The target was a bacterial Tox-URI2 domain-containing protein, possibly just one domain of it.

Target sequence: MKPHGNSHDNMDEHHLYEILDKQENDIFKYGVSGDPLKEDGTSPRAEKQIRFLNKAVGWLRYFGEVLLTGIKGRKTAEDIENQYIEEYRKKHGRKPRGNS

Starting antibody Fv, numbered sequentially along each chain: VH: QVQLQQSGAELVRPGTSVKMSCKAAGYIFEYFYTGWIKQRPGHGLEWIGDILPYNGKTNYNEKFKVKATLTADTSSVTAYMQLSSLTSEDSAIYYCTRPFHSFPGYWGQGTLVTVSA VL: DIVMTQSPSSLAMSVGQKVTLSCKSSQSLLGSKNGMNLLAWYQQKPGQSPKMLVYFASKRDSGVPDRFIGSGSGTDFTLTISSVQAEDLADYFCQQSVSKPLTFGAGTKLELK

Every structure and every effect on binding described here came from computation, with no experiment behind it.

## Round 1

The binder's heavy tyrosine 54 was changed to glutamine and its light glycine 35 to glutamine. Tyr54 had packed and hydrogen-bonded against target Gly70, while Gly35 grazed target Lys22. The predicted effect on binding was positive, and this variant became the reference.

Gln54 only brushed Gly70, but Gln35 reached target Phe63. Adding a side chain where glycine had none may have outweighed the lost tyrosine contacts.

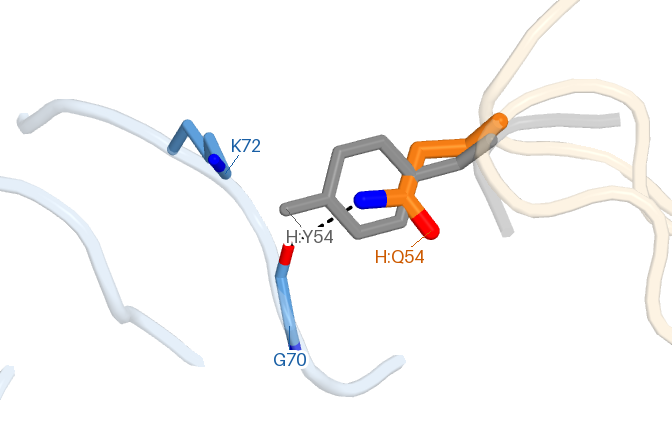
Heavy tyrosine 54 to glutamine near target Gly70 and Lys72, with the old side chain gray, the new orange and the target blue. Dashes in these pictures mark polar contacts in a single prediction; the text goes by what most predictions agree on, which may be fewer bonds.

## Round 2

The replacements, all heavy, were glycine 26 to proline, tyrosine 31 to leucine and tyrosine 106 to tryptophan. Gly26 had made a backbone hydrogen bond to target Gln83, and Tyr106 skimmed target Glu87 and Lys91. Tyr31 lay against target Ile71, Thr76 and Ile80 and hydrogen-bonded to the Lys72 backbone. The modelled interaction lost much strength against the reference.

Trp106 settled against Glu87 and Lys91, but Pro26 lost its contact and Leu31 kept only Ile80. Leucine probably lacked the reach, and certainly the hydroxyl, to stand in for tyrosine.

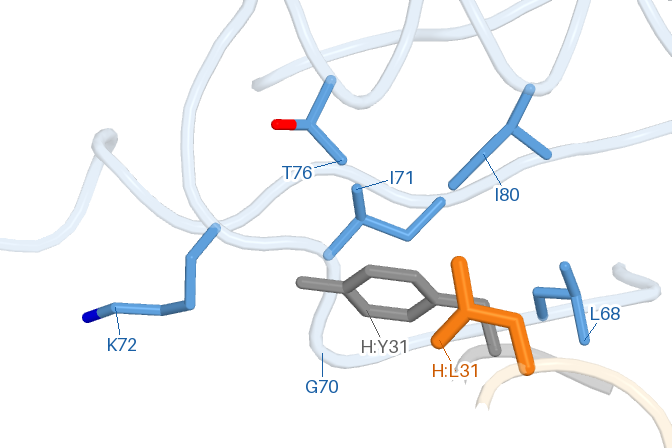
Heavy tyrosine 31 to leucine near target Ile71, Lys72, Thr76 and Ile80.

## Round 3

Heavy tyrosine 31 to leucine was next paired with light asparagine 34 to leucine. Tyr31 had the contacts just described, and Asn34 touched target Leu20 and hydrogen-bonded to Glu65. Predicted affinity fell far below the reference.

The complex could not be modelled with confidence, so no contacts explained the result, although both replacements removed hydrogen-bonding groups.

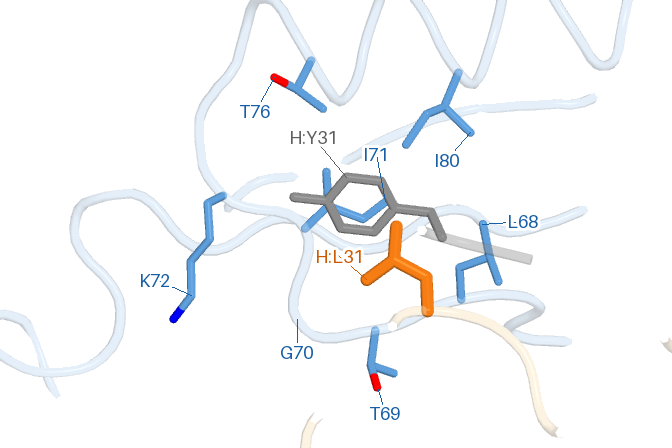
Heavy tyrosine 31 to leucine near target Gly70, Ile71, Thr76 and Ile80.

## Round 4

Heavy tyrosine 106, at the fringe of target Glu87 and Lys91, became histidine. Light phenylalanine 56, resting on target Leu20 and Ile27, became arginine. Relative to the reference, the pair seemed in the model to strongly disfavor complex formation.

His106 grazed Glu87. Arg56 kept Leu20 and formed a salt bridge with target Glu18, but left Ile27. A charged group may have been a poor match for this hydrophobic strand surface.

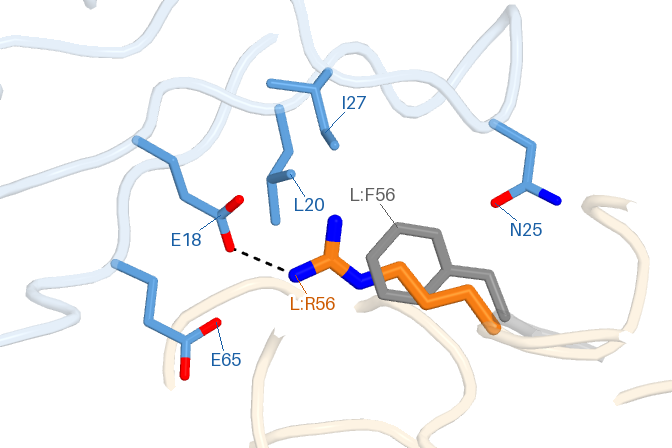
Light phenylalanine 56 to arginine near target Glu18, Leu20 and Ile27.

## Round 5

Heavy tyrosine 31, spanning target Ile71, Lys72, Thr76 and Ile80, was changed to histidine, and light serine 62, against target Lys91, to phenylalanine. So edited, the binder was expected to bind less strongly.

Phe62 added target His92 and a backbone hydrogen bond to Lys91. His31, like leucine earlier, retained only Ile80, suggesting that a smaller ring could not cover tyrosine's site.

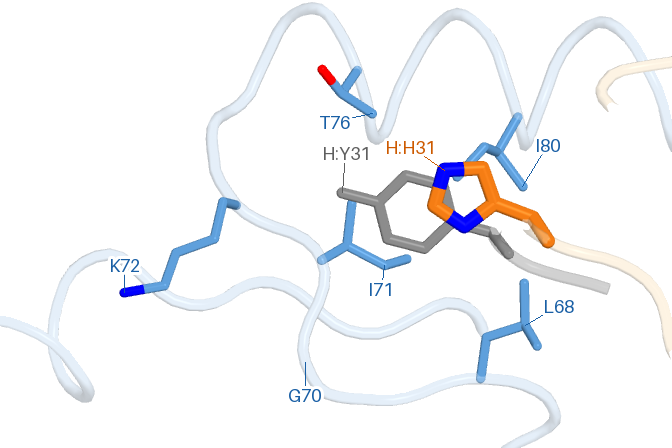
Heavy tyrosine 31 to histidine near target Ile71, Lys72, Thr76 and Ile80.

## Round 6

This round changed heavy phenylalanine 100 to leucine and light asparagine 34 to arginine. Phe100 had contacted target Ile27 and Lys91, and Asn34 target Leu20 and Glu65. The computed effect on binding was strongly negative.

Leu100 kept only Lys91, and heavy His101 lost its hydrogen bond to target Glu18. Arg34 merely brushed target Phe63, perhaps being too long to fit beside Leu20 and Glu65.

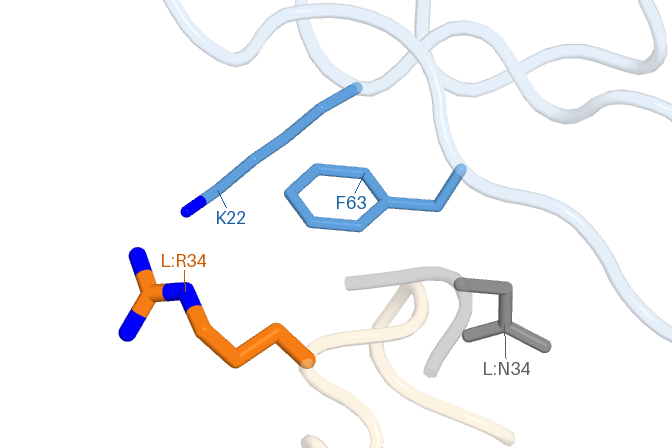
Light asparagine 34 to arginine near target Lys22 and Phe63, with the old binder overlaid on the new pose.

## Round 7

The replacements were heavy phenylalanine 100 to tyrosine, heavy serine 102 to lysine and light asparagine 34 to threonine. Phe100 had touched target Ile27 and Lys91, Ser102 nothing consistently, and Asn34 target Leu20 and Glu65. The predicted interaction gained strength, and all three entered the reference.

Tyr100 kept Lys91, and compact Thr34 stayed against Leu20 and Glu65 without the hydrogen bond. Lys102 formed a salt bridge with Glu65. That new charge pair was a plausible source of the gain, though it was never tested alone.

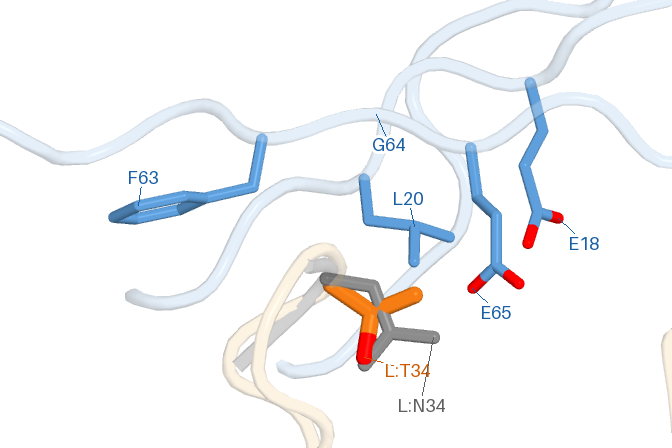
Light asparagine 34 to threonine near target Leu20 and Glu65.

## Round 8

Heavy arginine 98, salt-bridged to target Glu87, became serine, while light serine 62, beside target Lys91, became glutamine. Modelled affinity dropped sharply relative to the reference.

Gln62 touched both Lys90 and Lys91 on the target, but Ser98 made no lasting contact. Leaving the helical Glu87 without its positive partner was the likely cost.

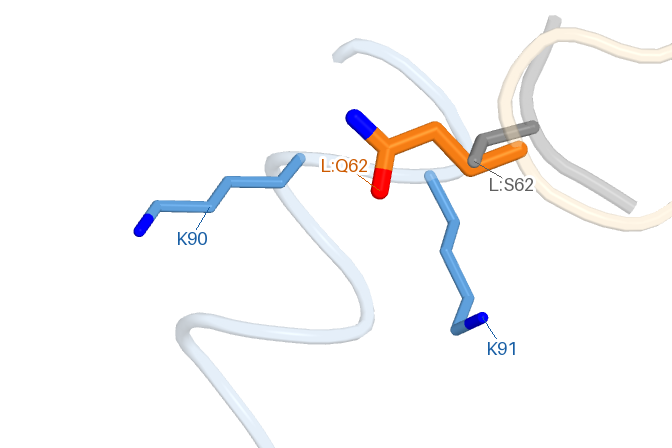
Light serine 62 to glutamine near target Lys90 and Lys91.

## Round 9

The same positions changed again: heavy arginine 98, the partner of target Glu87, to tyrosine, and light serine 62, on target Lys91, to tyrosine. The predictions suggested that this disfavored complex formation relative to the reference.

Tyr98 hydrogen-bonded to target Gln83, and Tyr62 lay along target Lys90 and Lys91. These neutral contacts apparently could not make up for the salt bridge.

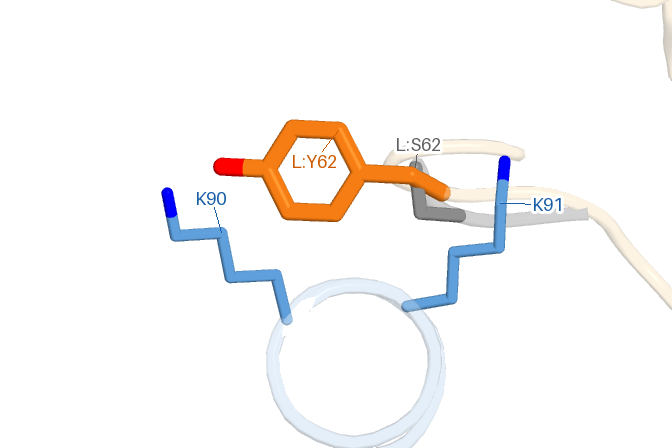
Light serine 62 to tyrosine near target Lys90 and Lys91.

## Round 10

Heavy tyrosine 27 was changed to leucine and light lysine 59 to histidine. Tyr27 had grazed target Gln83, while Lys59 touched target His92 and salt-bridged to Asp26, despite the nearby positive Arg94. With these replacements, the binder was predicted to bind much less strongly.

His59 touched Asp26 without a salt bridge, as suited a mostly neutral side chain. Leu27 still grazed Gln83, but heavy Gly26 and Tyr31 lost hydrogen bonds, so a disturbed loop may also have contributed.

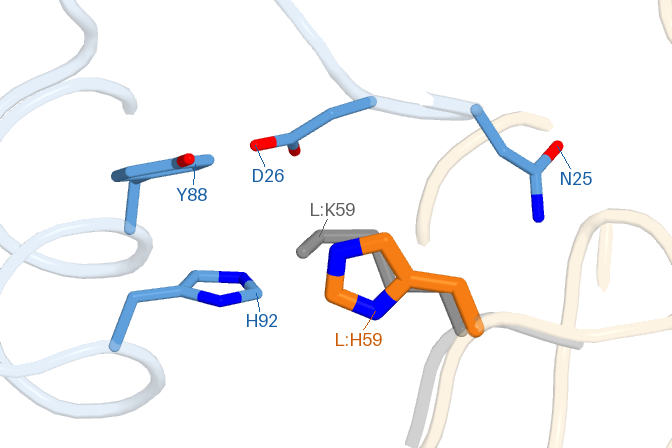
Light lysine 59 to histidine near target Asp26 and His92.

## Round 11

The replacements were heavy tyrosine 100 to glutamine, light methionine 36 to arginine and light tyrosine 55 to leucine. On the target, Tyr100 had rested on Lys91, Met36 had covered Leu20 and Asn25, and the framework residue Tyr55 had hydrogen-bonded to His92. The predicted effect on binding was strongly negative.

Gln100 hardly reached Lys91, Arg36 kept only Leu20, and Leu55 lost contact. All three sites thinned, and any could have been responsible.

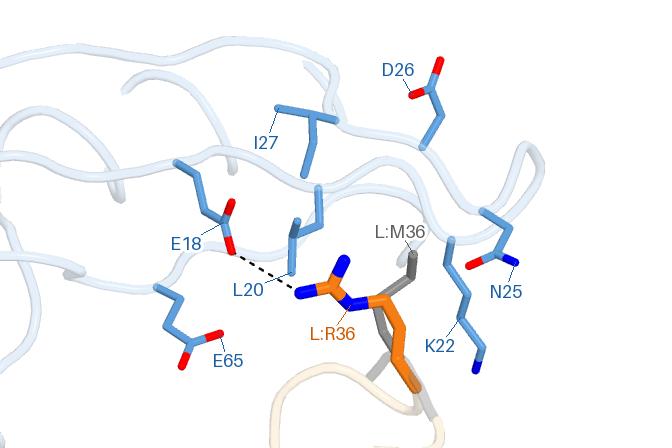
Light methionine 36 to arginine near target Leu20 and Asn25.

## Round 12

Heavy tyrosine 33, with no regular target contact, became proline, and heavy tyrosine 100, on target Lys91, became leucine. The computed interaction lost strength against the reference.

Pro33 brushed target Leu68 and Leu100 still met Lys91, so the contacts explained little. Proline may have strained its loop, or position 100 may have preferred a ring.

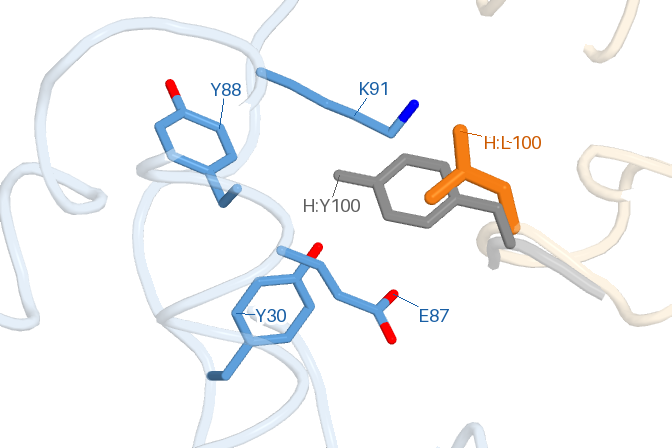
Heavy tyrosine 100 to leucine near target Tyr88 and Lys91.

## Round 13

Light phenylalanine 56 was changed to tryptophan and light serine 58 to threonine. Phe56 had covered target Leu20 and Ile27, and both residues hydrogen-bonded to target Asn25, Phe56 through its backbone. Predicted affinity decreased relative to the reference.

Trp56 added target Asp26 but lost the backbone bond, while Thr58 kept its bond. Light Met36 left Asn25 and light Tyr55 lost its bond to target His92, suggesting that extra bulk displaced neighbors.

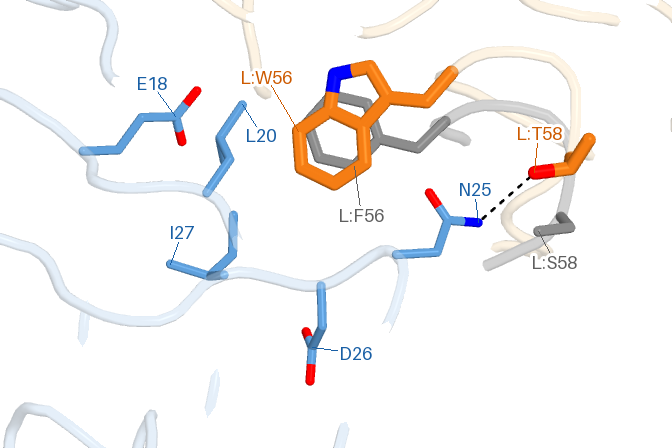
Light phenylalanine 56 to tryptophan and serine 58 to threonine near target Leu20, Asn25, Asp26 and Ile27.

## Round 14

Heavy phenylalanine 32 became methionine and heavy histidine 101 became aspartate. Phe32 had lain against target Leu68, Ile80 and Tyr84. His101 had touched target Ile27 and hydrogen-bonded to Glu18 and Tyr30. In the model, the pair seemed to favor complex formation, and it was carried into the reference.

Met32 kept Leu68 and Tyr84, while Asp101 sat near the like-charged Glu18. These contacts did not explain the gain. Small shifts might have helped, since heavy Ile28 and light Gln35 gained backbone hydrogen bonds to target Gln83 and Lys22, respectively, although other contacts disappeared.

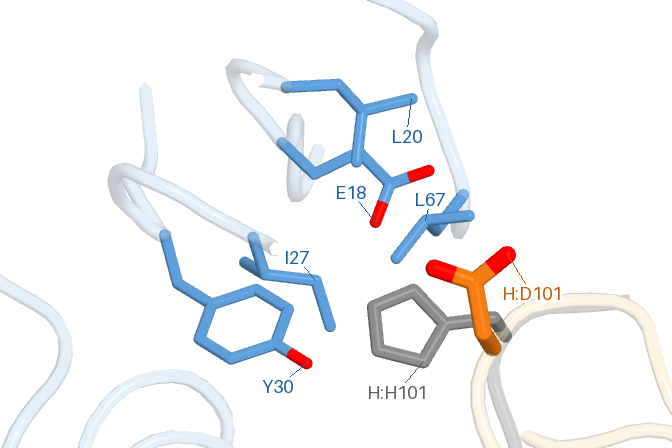
Heavy histidine 101 to aspartate near target Glu18, Ile27 and Tyr30.

## Round 15

Heavy aspartate 101, near target Glu18, was changed to phenylalanine, and light tyrosine 55, bonded to target His92, to leucine. This version was expected to bind far less strongly than the reference.

Phe101 lay against target Ile27 and Tyr30, but Leu55 only skimmed target Asn25. As in round 11, losing the tyrosine's bond to His92 may have been costly.

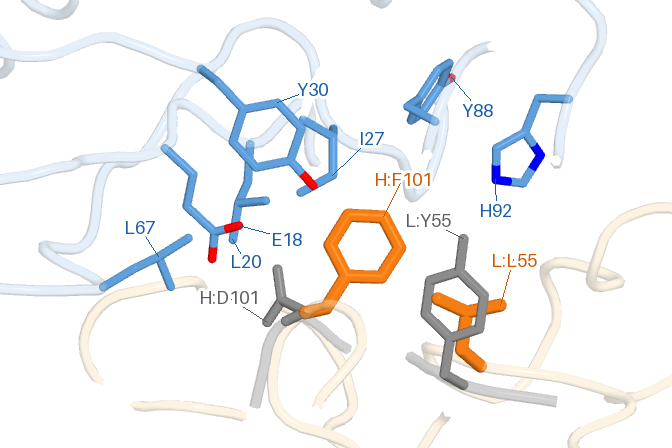
Heavy aspartate 101 to phenylalanine and light tyrosine 55 to leucine near target Glu18, Ile27, Tyr30 and His92.

## Round 16

The replacements were heavy glutamine 54 to aspartate, heavy arginine 98 to asparagine and light threonine 34 to tyrosine. On the target, Gln54 had grazed Gly70 and Lys72, Arg98 had paired with Glu87, and Thr34 had touched Leu20 and Glu65. The modelled effect on binding was strongly negative.

Neither Asp54 nor Asn98 held a contact. Tyr34 hydrogen-bonded to Glu65 but left Leu20, and light Lys33 and Gln35 lost hydrogen bonds. The missing salt bridge and crowding at position 34 were both plausible causes.

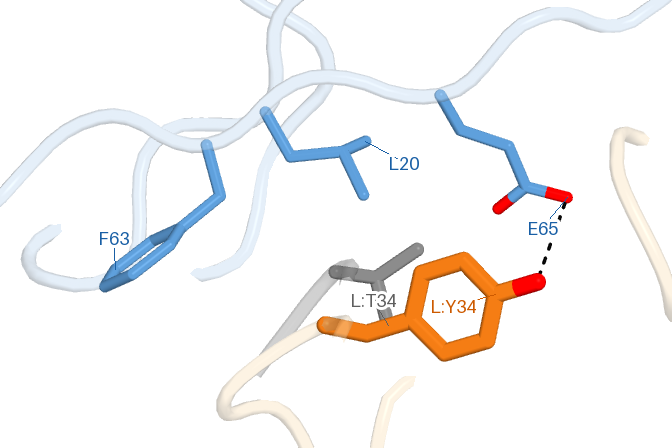
Light threonine 34 to tyrosine near target Leu20, Phe63 and Glu65.

## Round 17

Heavy methionine 32 became tryptophan, light lysine 33 became glutamine and light aspartate 61 became arginine. On the target, Met32 had touched Leu68 and Tyr84, Lys33 had hydrogen-bonded to the Asp40 backbone, and Asp61 had salt-bridged to Lys91. The predicted interaction lost much strength against the reference.

Trp32 traded Leu68 for Glu87, Gln33 made only glancing contacts, and Arg61 made no stable ones. Reversing the charge facing Lys91 probably contributed.

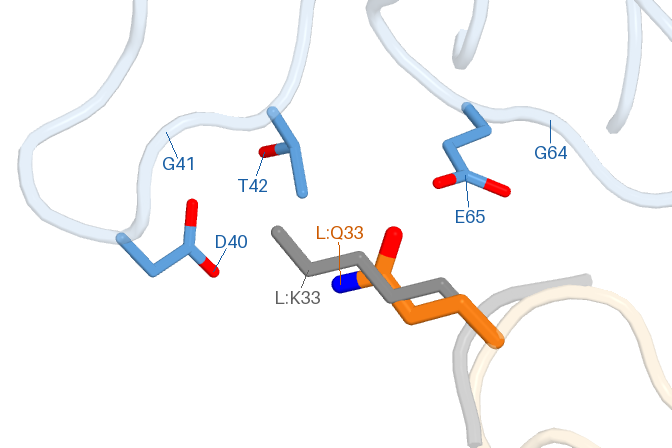
Light lysine 33 to glutamine near target Asp40, Thr42 and Glu65.

## What the predictions favored

The best design was that of round 14, predicted to bind far better than the start, with a confidently modelled interface. It carried heavy Met32, Gln54, Tyr100, Asp101 and Lys102, and light Thr34 and Gln35.

Final sequence: VH: QVQLQQSGAELVRPGTSVKMSCKAAGYIFEYMYTGWIKQRPGHGLEWIGDILPQNGKTNYNEKFKVKATLTADTSSVTAYMQLSSLTSEDSAIYYCTRPYDKFPGYWGQGTLVTVSA VL: DIVMTQSPSSLAMSVGQKVTLSCKSSQSLLGSKTQMNLLAWYQQKPGQSPKMLVYFASKRDSGVPDRFIGSGSGTDFTLTISSVQAEDLADYFCQQSVSKPLTFGAGTKLELK

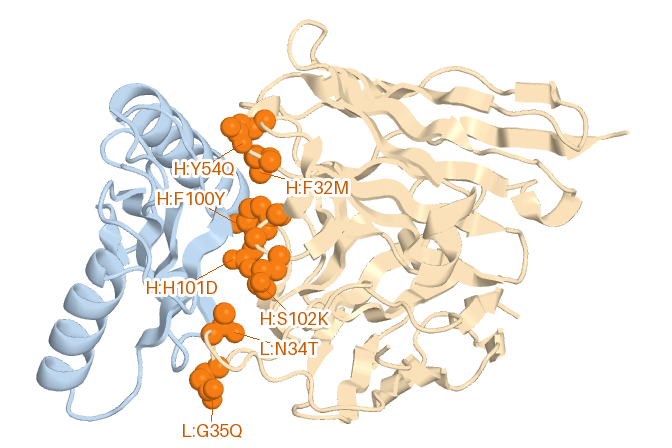
The final complex, with the target pale blue, the binder pale orange and side chains differing from the start as orange spheres.

Because replacements always came in groups, each positional preference remained an inference. The predictions favored complementary charges: heavy Arg98 facing target Glu87, heavy Lys102 facing Glu65, light Lys59 facing Asp26 and light Asp61 facing Lys91. Heavy Asp101 beside target Glu18 was the unexplained exception.

They also favored tyrosine at heavy 31, spanning target Ile71, Thr76 and Ile80, and at light 55, bonding to target His92. Target Leu20 suited light Phe56, Met36 and a compact residue at light 34. Methionine at heavy 32 fitted target Leu68 and Tyr84, a ring at heavy 100 suited Lys91, and glutamine at light 35 reached Phe63.

The changes to avoid, by these predictions, were breaking the salt bridges, shortening those tyrosines, and placing arginine or larger rings around target Leu20. Extra contacts from bigger residues at light 62 never offset the accompanying losses.